Scientist: The target is ubiquitin-conjugating enzyme E2 W: MCHLFQQGEKFELEFNFGPNYPLESPQVIFVGNNVPIHPHIYSNGHICLDVLYNHWSPVQTVASICLSLQSMLSSCTKKEPPPDNATYVKTARANPKHTAWAFHDDTV

The starting nanobody, numbered sequentially along its chain, is: QVQLVESGGGLVQPGGSLRLSCVASGFTVRFAAMNWFRQAPGKEREFVAGVYSLGGGTYYADSVKGRFTVSRDDAKNTVYLQMNSLKPEDTGVYYCKRPLPSEAGALWGQGTQVTVSS

The predicted pose of the binder on its target:
């Protein structure tokens, strides 16, 4: 469990590590009753950030992930969800690692 | 209010260069993967180049490797496509894209025309 802070609000971040960690990324989601409203964070707590999925590196740590997410929260200029939030949340699997993230083209 | 605006297209002779810009608003480019696509008349959109978030790597379609370079300026919330050694085959409308899990929800710019002709 990791806590992030923004403008006097406290957000809870849950890490679930699988048997192949650190070769595979942990599941990282915002949990609890206070999920951030952010253009890179879905209302179900799933995080649209490629380093957590297709661009994962085994050198990433809990500390480095938390720092990146804190920087992302601090960079927000508007509190809005991603444009596809309603569609995404309606059909999303519980584990965001199962989402077909289209951050890159596998053919290159 | 979330939008991508491309610019920098134009008419250029074969072998010439152009630099395209894609200015984003409503989200932060630093924390997003960003792609360039292009569409020639009568053809489907095709992937050109992409860049990962947080200073990650870049990747290119085979047809543009060695000639095109994608980059970003996080302070300006802008993505660039430097196109060198342009060929007539590079002619088309170039689009900036923020990929999202739902393709229907993916954010596209309006496009900028690139014409490579003598």
């Amino acid at each position: 469990m990791c806590h992030l802070f923004q403008q006097g609000e406290k957000f809870e971040l849950e890490f679930n590590f699988g048997p192949n960690y650190p070769l595979e990324s942990p599941q990282v989601i915002f949990v609890g009753n206070n999920v951030p409203i952010h253009p890179h964070i879905y209302s179900n707590g799933h995080i649209c950030l490629d380093v957590l999925y297709n661009h994962w590196s085994p050198v990433q740590t809990v500390a480095s992930i938390c720092l990146s997410l804190q920087s992302m929260l601090s960079s927000c200029t508007k509190k809005e969800p991603p444009p596809d939030n309603a569609t995404y949340v309606k059909t999303a699997r519980a584990n965001p690692k199962h989402t077909a993230w289209a951050f890159h083209d596998d053919t290159v | 209010q979330v939008q991508l605006v491309e610019s920098g297209g134009g008419l250029v002779q074969p072998g010439g260069s152009l630099r395209l810009s894609c200015v984003a608003s409503g989200f932060t480019v630093r924390f997003a993967a960003m792609n360039w696509f292009r569409q020639a008349p009568g053809k489907e959109r095709e992937f050109v180049a992409g860049v990962y978030s947080l200073g990650g790597g870049t990747y290119y379609a085979d047809s543009v490797k060695g000639r095109f370079t994608v980059s970003r300026d996080d302070a300006k919330n802008t993505v660039y496509l430097q196109m060198n050694s342009l060929k007539p085959e590079d002619t088309g409308v170039y689009y900036c894209k923020r990929p999202l899990p739902s393709e229907a929800g993916a954010l596209w710019g309006q496009g900028t025309q690139v014409t490579v002709s003598s």

All structures and binding effects here are computed predictions, with no experimental measurements behind them.

What does G57S do? The binder's Gly57, in CDR2, only grazes the target's His55.

Colleague: The variant ranks about the same, so the reference stays. Serine also just grazes His55, apparently adding little, and the binder's Leu54 loses contact with the target's Leu49.

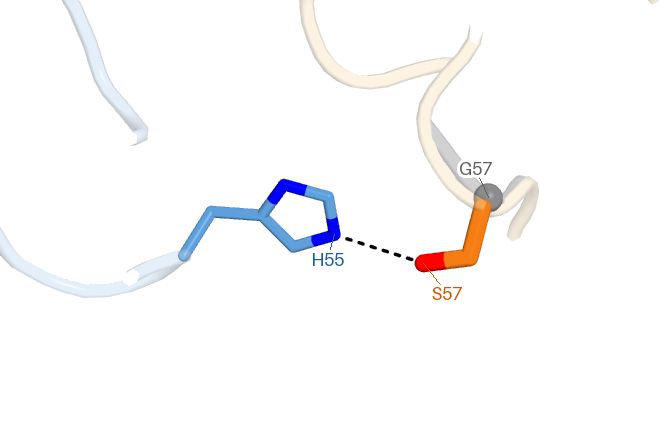
G57S beside target His55, with the old side chain gray, the new one orange and target residues blue. Here and below, any dashes link polar atoms that lie close in one sampled model; the text counts only contacts that most of the models share.

Scientist: And F31S, in CDR1? Phe31 rests against the target's His40, Leu49, Ser71, Met72 and Ser75, and its backbone hydrogen-bonds to His40.

Colleague: It ranks far worse, with no reliable binding pose. Serine is probably too small and polar to cover that patch.

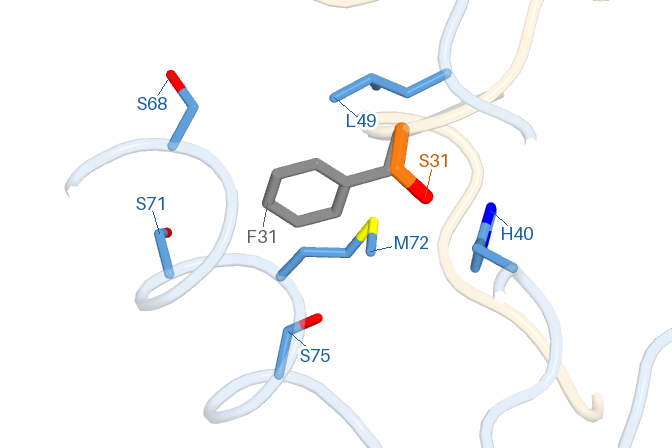
F31S overlaid on the reference pose, with target His40, Leu49, Ser71, Met72 and Ser75.

Scientist: Nearby, the binder's Thr28 makes a backbone hydrogen bond to the target's His40. What about T28D?

Colleague: Predicted affinity is lower. Aspartate hydrogen-bonds to the target's Ser75 but gives up the His40 bond, seemingly a poor trade.

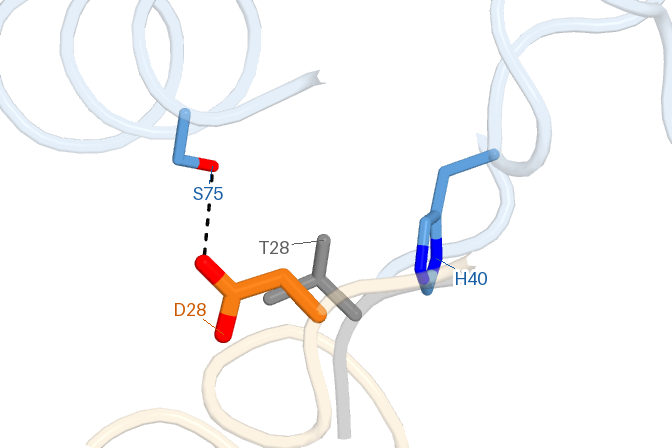
T28D with target His40 and Ser75.

Scientist: In CDR3, Leu100 lies against the target's Pro83 and Asp84. How does L100G fare?

Colleague: Far worse in the ranking, and no convincing pose emerges. Glycine removes the side chain and loosens the backbone, either of which could unsettle the loop.

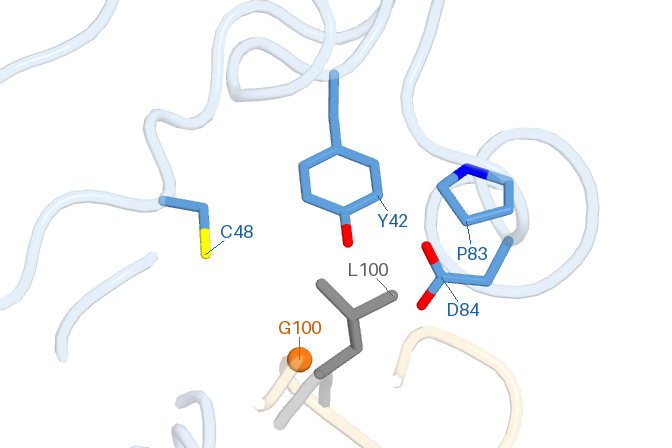
L100G with target Tyr42, Cys48, Pro83 and Asp84.

Scientist: Suppose the binder's Phe31, on the patch around the target's Met72, gains a hydroxyl through F31Y?

Colleague: That variant is predicted to bind worse. Tyrosine keeps most contacts, loses Ser75, and adds hydrogen bonds to the target's Ser71 and the backbone of Ser71 and Met72. These may not repay the cost of stripping water from the hydroxyl.

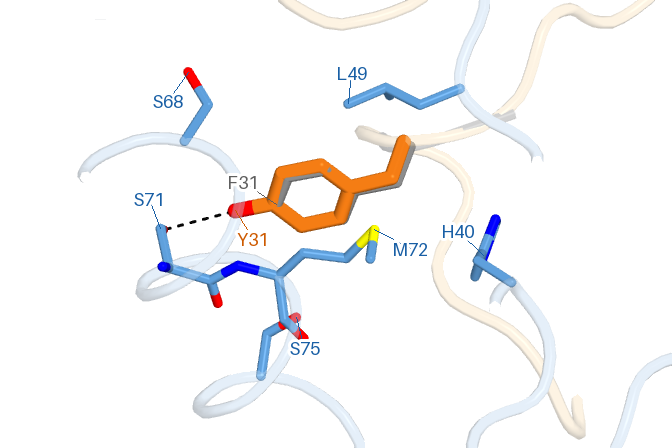
F31Y with target His40, Leu49, Ser71, Met72 and Ser75.

Scientist: Its CDR1 neighbor Ala32 has only marginal contact with the target's His40 and Asp50. What happens with A32Q?

Colleague: It ranks far worse, leaving the pose uncertain. Glutamine may be too large here, since a residue with little contact can still sit in a tight space.

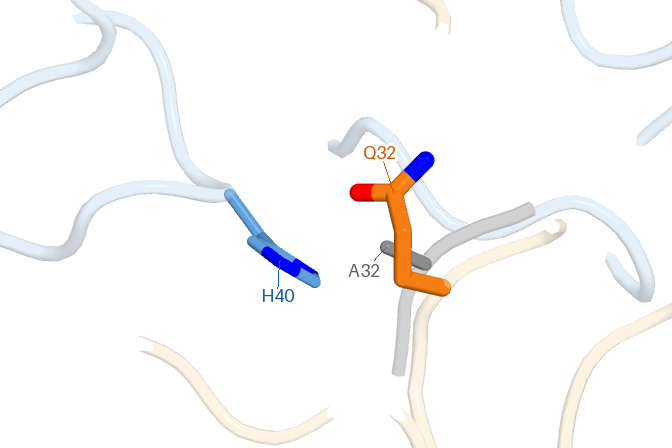
A32Q beside target His40.

Scientist: What of P101L, in CDR3? Pro101 nestles against the target's Tyr88, Thr99 and Trp101.

Colleague: The variant ranks far worse and has no dependable pose. Leucine's branched shape may fit poorly among these residues.

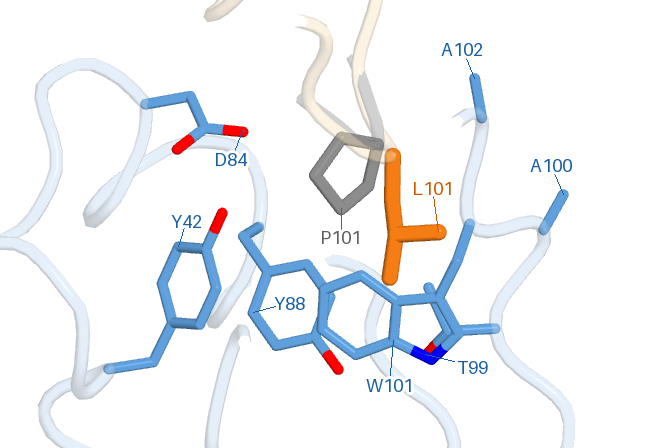
P101L overlaid on the reference pose, with target Tyr42, Tyr88, Thr99 and Trp101.

Scientist: In CDR2, Tyr52 contacts the target's Asp50 and His55 and hydrogen-bonds to His104. How about Y52T?

Colleague: Predicted affinity drops. Threonine keeps only His55, and the binder's Tyr59 loses the target's Phe103 and His104 while gaining His55. A short side chain may leave this area underfilled.

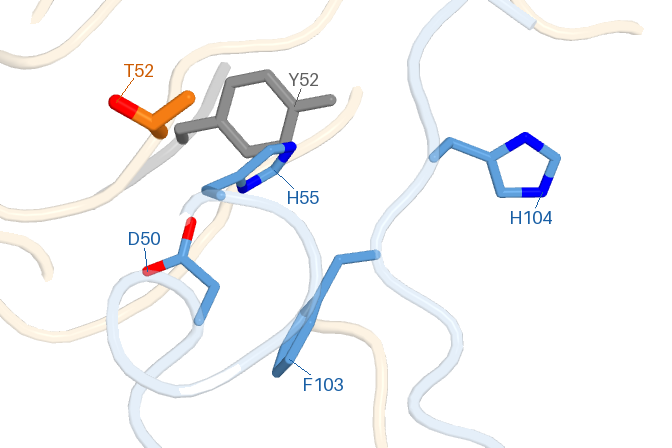
Y52T with target Asp50, His55, Phe103 and His104.

Scientist: Returning to the binder's Pro101, against the target's Tyr88, Thr99 and Trp101, what does P101M give?

Colleague: It ranks better and becomes the reference. Methionine keeps Tyr88 and reaches the target's Tyr42, Cys48 and Tyr53. Its backbone hydrogen-bonds to Tyr42, and the binder's Ser102 gains a hydrogen bond to the target's Asp84. A flexible, unbranched chain probably enters this aromatic pocket in a way leucine cannot.

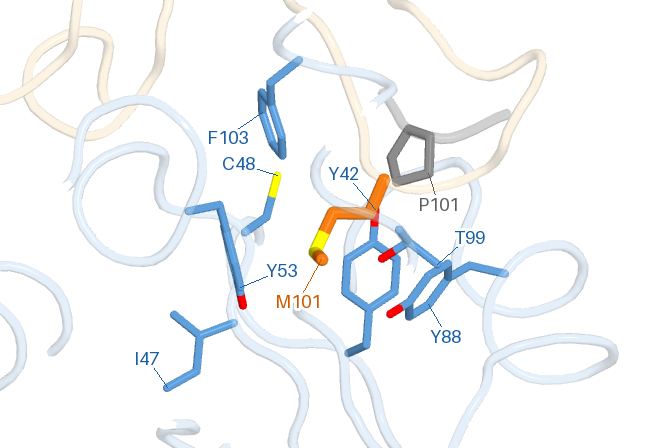
P101M with target Tyr42, Cys48, Tyr53 and Tyr88.

Scientist: Leu54, in CDR2, sits against the target's Leu49 and Val51. What is the effect of L54W?

Colleague: It is predicted to bind far worse, with no trustworthy pose. Tryptophan is hydrophobic too, but likely too bulky for this spot.

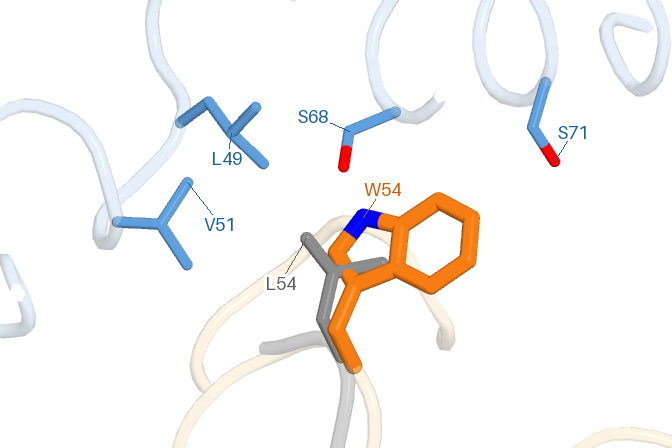
L54W with target Leu49, Val51, Ser68 and Ser71.

Scientist: And L100G with Met101 now beside it? The binder's Leu100 still contacts the target's Pro83 and Asp84.

Colleague: This ranks worse than the reference. A pose survives, but glycine merely brushes the target's Cys48, Ala102 and Phe103. The binder also loses backbone hydrogen bonds from Met101 to Tyr42 and from Ser102 to Asp84, suggesting that leucine helps position its neighbors.

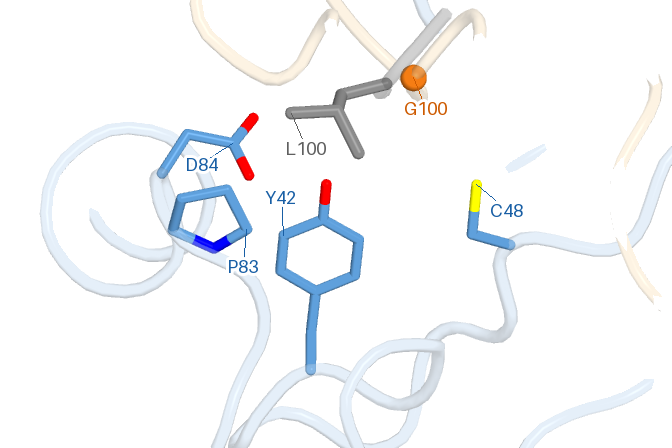
L100G in the Met101 design, with target Tyr42, Cys48, Pro83 and Asp84.

Scientist: In this reference, the binder's Tyr52 contacts just the target's His55. What about Y52R?

Colleague: Predicted affinity is higher, so the change is carried forward. Arginine also lies against His55, and the binder's Phe27 gains contact with the target's His40. The contacts don't clearly explain the improvement, though a long, positive side chain may suit the nearby target residues Asp50 and Asp106.

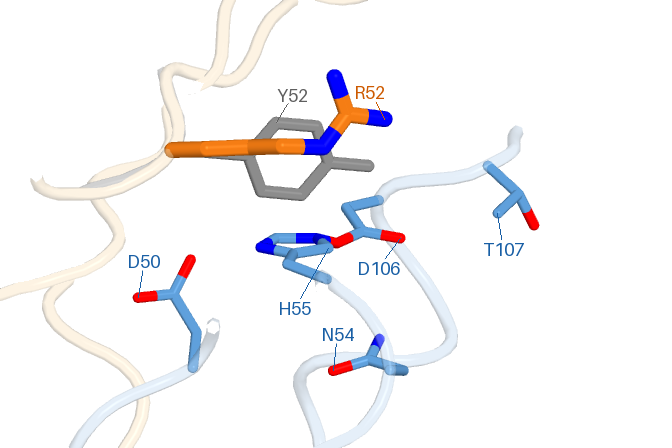
Y52R with target Asp50, His55 and Asp106.

Scientist: Tyr59, also in CDR2, now touches the target's His55 and Asp106. How does Y59K do?

Colleague: It is predicted to bind better and is the new reference. Lysine forms a salt bridge with the target's Asp105. The binder's framework Phe37 gains the target's Asp106, Thr107 and Val108, while its Ala33 loses Phe103 and its Phe47 loses Val108. Positive charge plausibly helps settle the target's acidic tail.

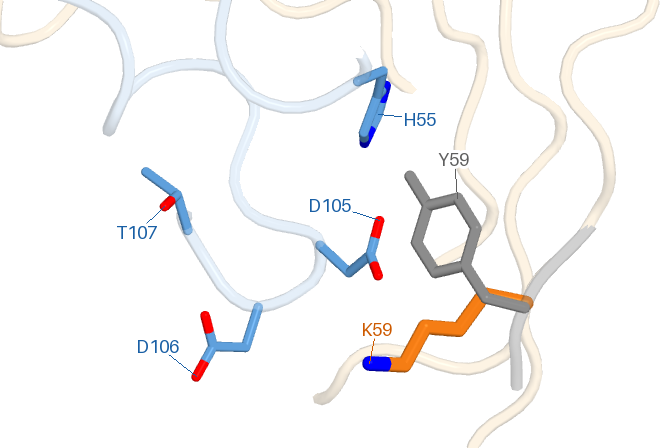
Y59K with target His55, Asp105, Asp106 and Thr107.

Scientist: What if the binder's Leu54, against the target's Leu49 and Val51, is shortened by L54T?

Colleague: The variant ranks far worse. Threonine holds no consistent contact, the pose moves, and the binder's Phe27 and Thr28 lose the target's His40. Leucine seems to be a hydrophobic anchor that steadies even CDR1.

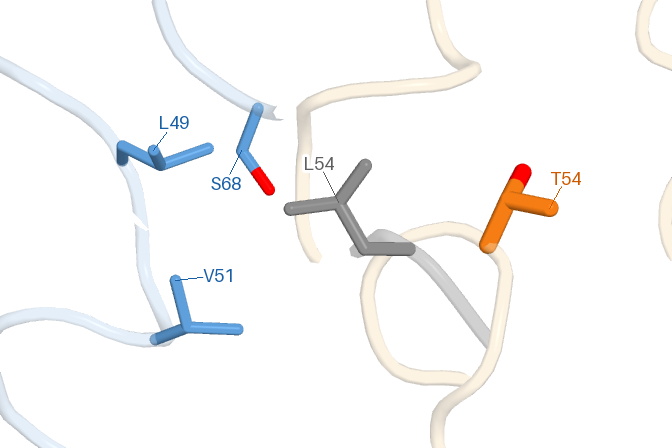
L54T with target Leu49, Val51 and Ser68.

Scientist: Phe27, in CDR1, leans on the target's His40. What comes of F27Y?

Colleague: Predicted affinity is much lower. Tyrosine only skims the target's Pro39 and His40, the binder's Thr28 loses its backbone bond to His40, and its Phe37 loses Asp106 and Thr107. The hydroxyl may displace CDR1, though the contacts don't show how.

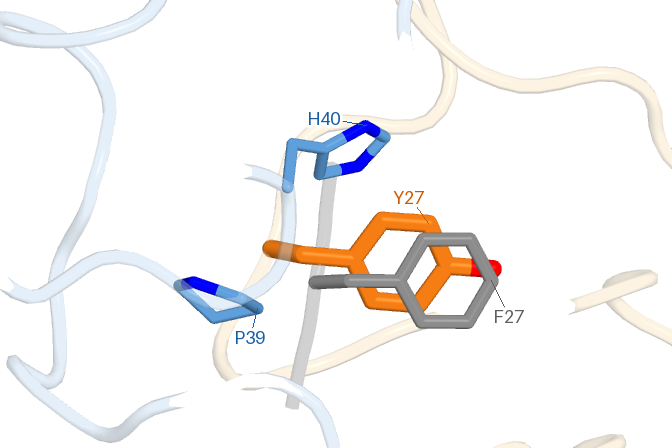
F27Y with target Pro39 and His40.

Scientist: And L100I, where the binder's leucine meets the target's Pro83 and Asp84?

Colleague: It ranks far worse, and the pose cannot be placed reliably. Isoleucine is the same size but branches next to the backbone, so shape seems to matter as well as bulk.

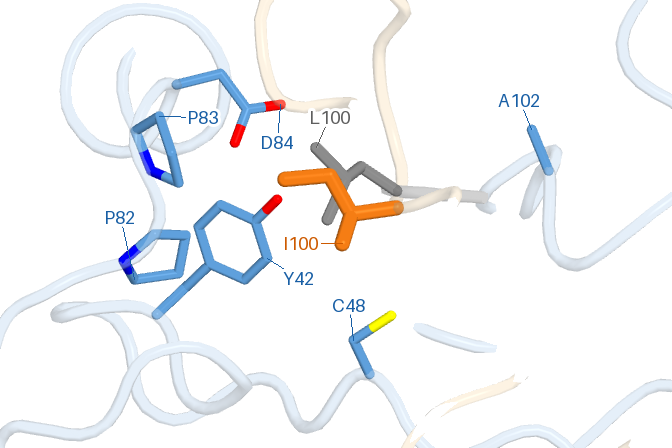
L100I with target Tyr42, Cys48, Pro83 and Asp84.

Scientist: The binder's Phe31 now covers the target's His40, Ser71, Met72 and Ser75, still with its backbone bond to His40. What does F31M do?

Colleague: It is predicted to bind much worse. Methionine keeps only Ser71 and Met72, and the salt bridge from the binder's Lys59 disappears. Taken with serine and tyrosine, this suggests the patch prefers a flat, nonpolar ring.

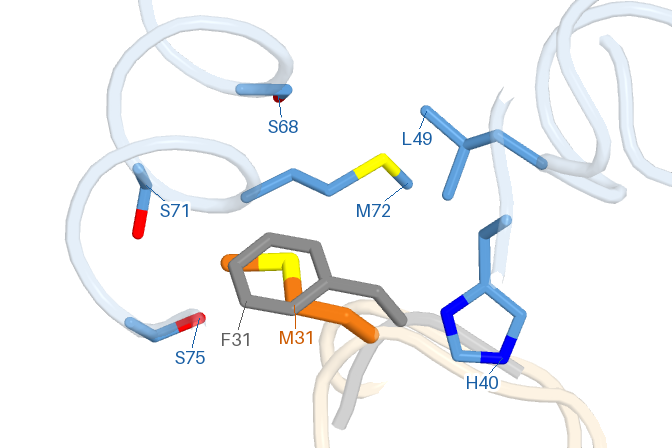
F31M with target His40, Ser71, Met72 and Ser75.

Scientist: How about L54E, placing a charge where the binder's leucine touches the target's Leu49 and Val51?

Colleague: It ranks far worse. Glutamate leaves both and scarcely reaches the target's His55, while the binder's Phe31 loses His40 and its Lys59 loses the salt bridge. A carboxylate likely suits neither this hydrophobic spot nor the target's adjacent Asp50.

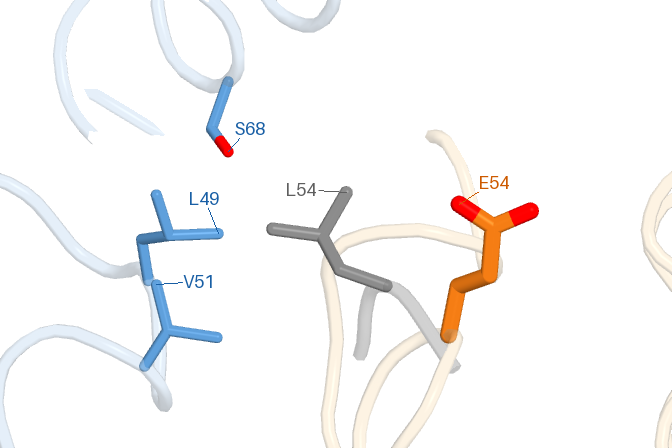
L54E with target Leu49, Val51 and Ser68.

Scientist: Which design is best overall?

Colleague: The one carrying Y52R/Y59K/P101M, which ranks far better than the start and has a confidently predicted interface: QVQLVESGGGLVQPGGSLRLSCVASGFTVRFAAMNWFRQAPGKEREFVAGVRSLGGGTKYADSVKGRFTVSRDDAKNTVYLQMNSLKPEDTGVYYCKRPLMSEAGALWGQGTQVTVSS

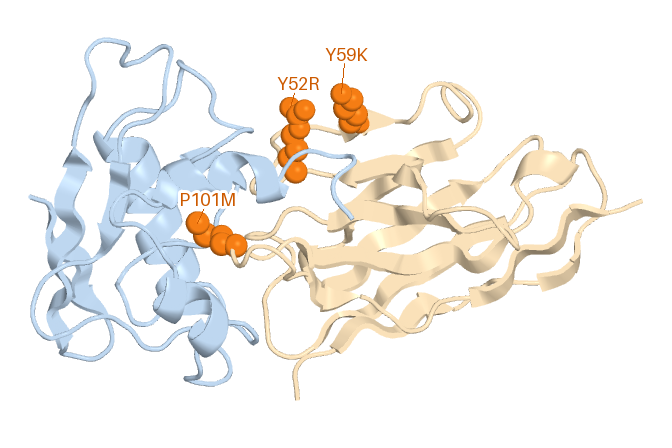
The final complex, with the target pale blue, the binder pale orange and the changed side chains as orange spheres.

Scientist: So what does this target want from a binder?

Colleague: The predictions favor closely fitting nonpolar side chains at the center. In CDR1, that means Phe27 and Phe31 around the target's His40, with Phe31 extending to Met72, supported by Thr28 and a small Ala32. In CDR2, it means Leu54 on the target's Leu49 and Val51. In CDR3, Leu100 covers the target's Pro83 and Asp84, while flexible Met101 enters the pocket lined by the target's Tyr42, Cys48, Tyr53 and Tyr88.

Toward the target's acidic residues, they favor long, positive side chains: the binder's Arg52 beside His55 and its Lys59 paired with Asp105.

They disfavor hydroxyls added to binder positions 27 and 31, loss of the ring at 31, acids at 28 and 54, extra bulk at 32 and 54, and shortening at 52, 54 or 100. Even isoleucine at 100 and leucine at 101 fare poorly, so hydrophobicity appears to help only when the shape fits.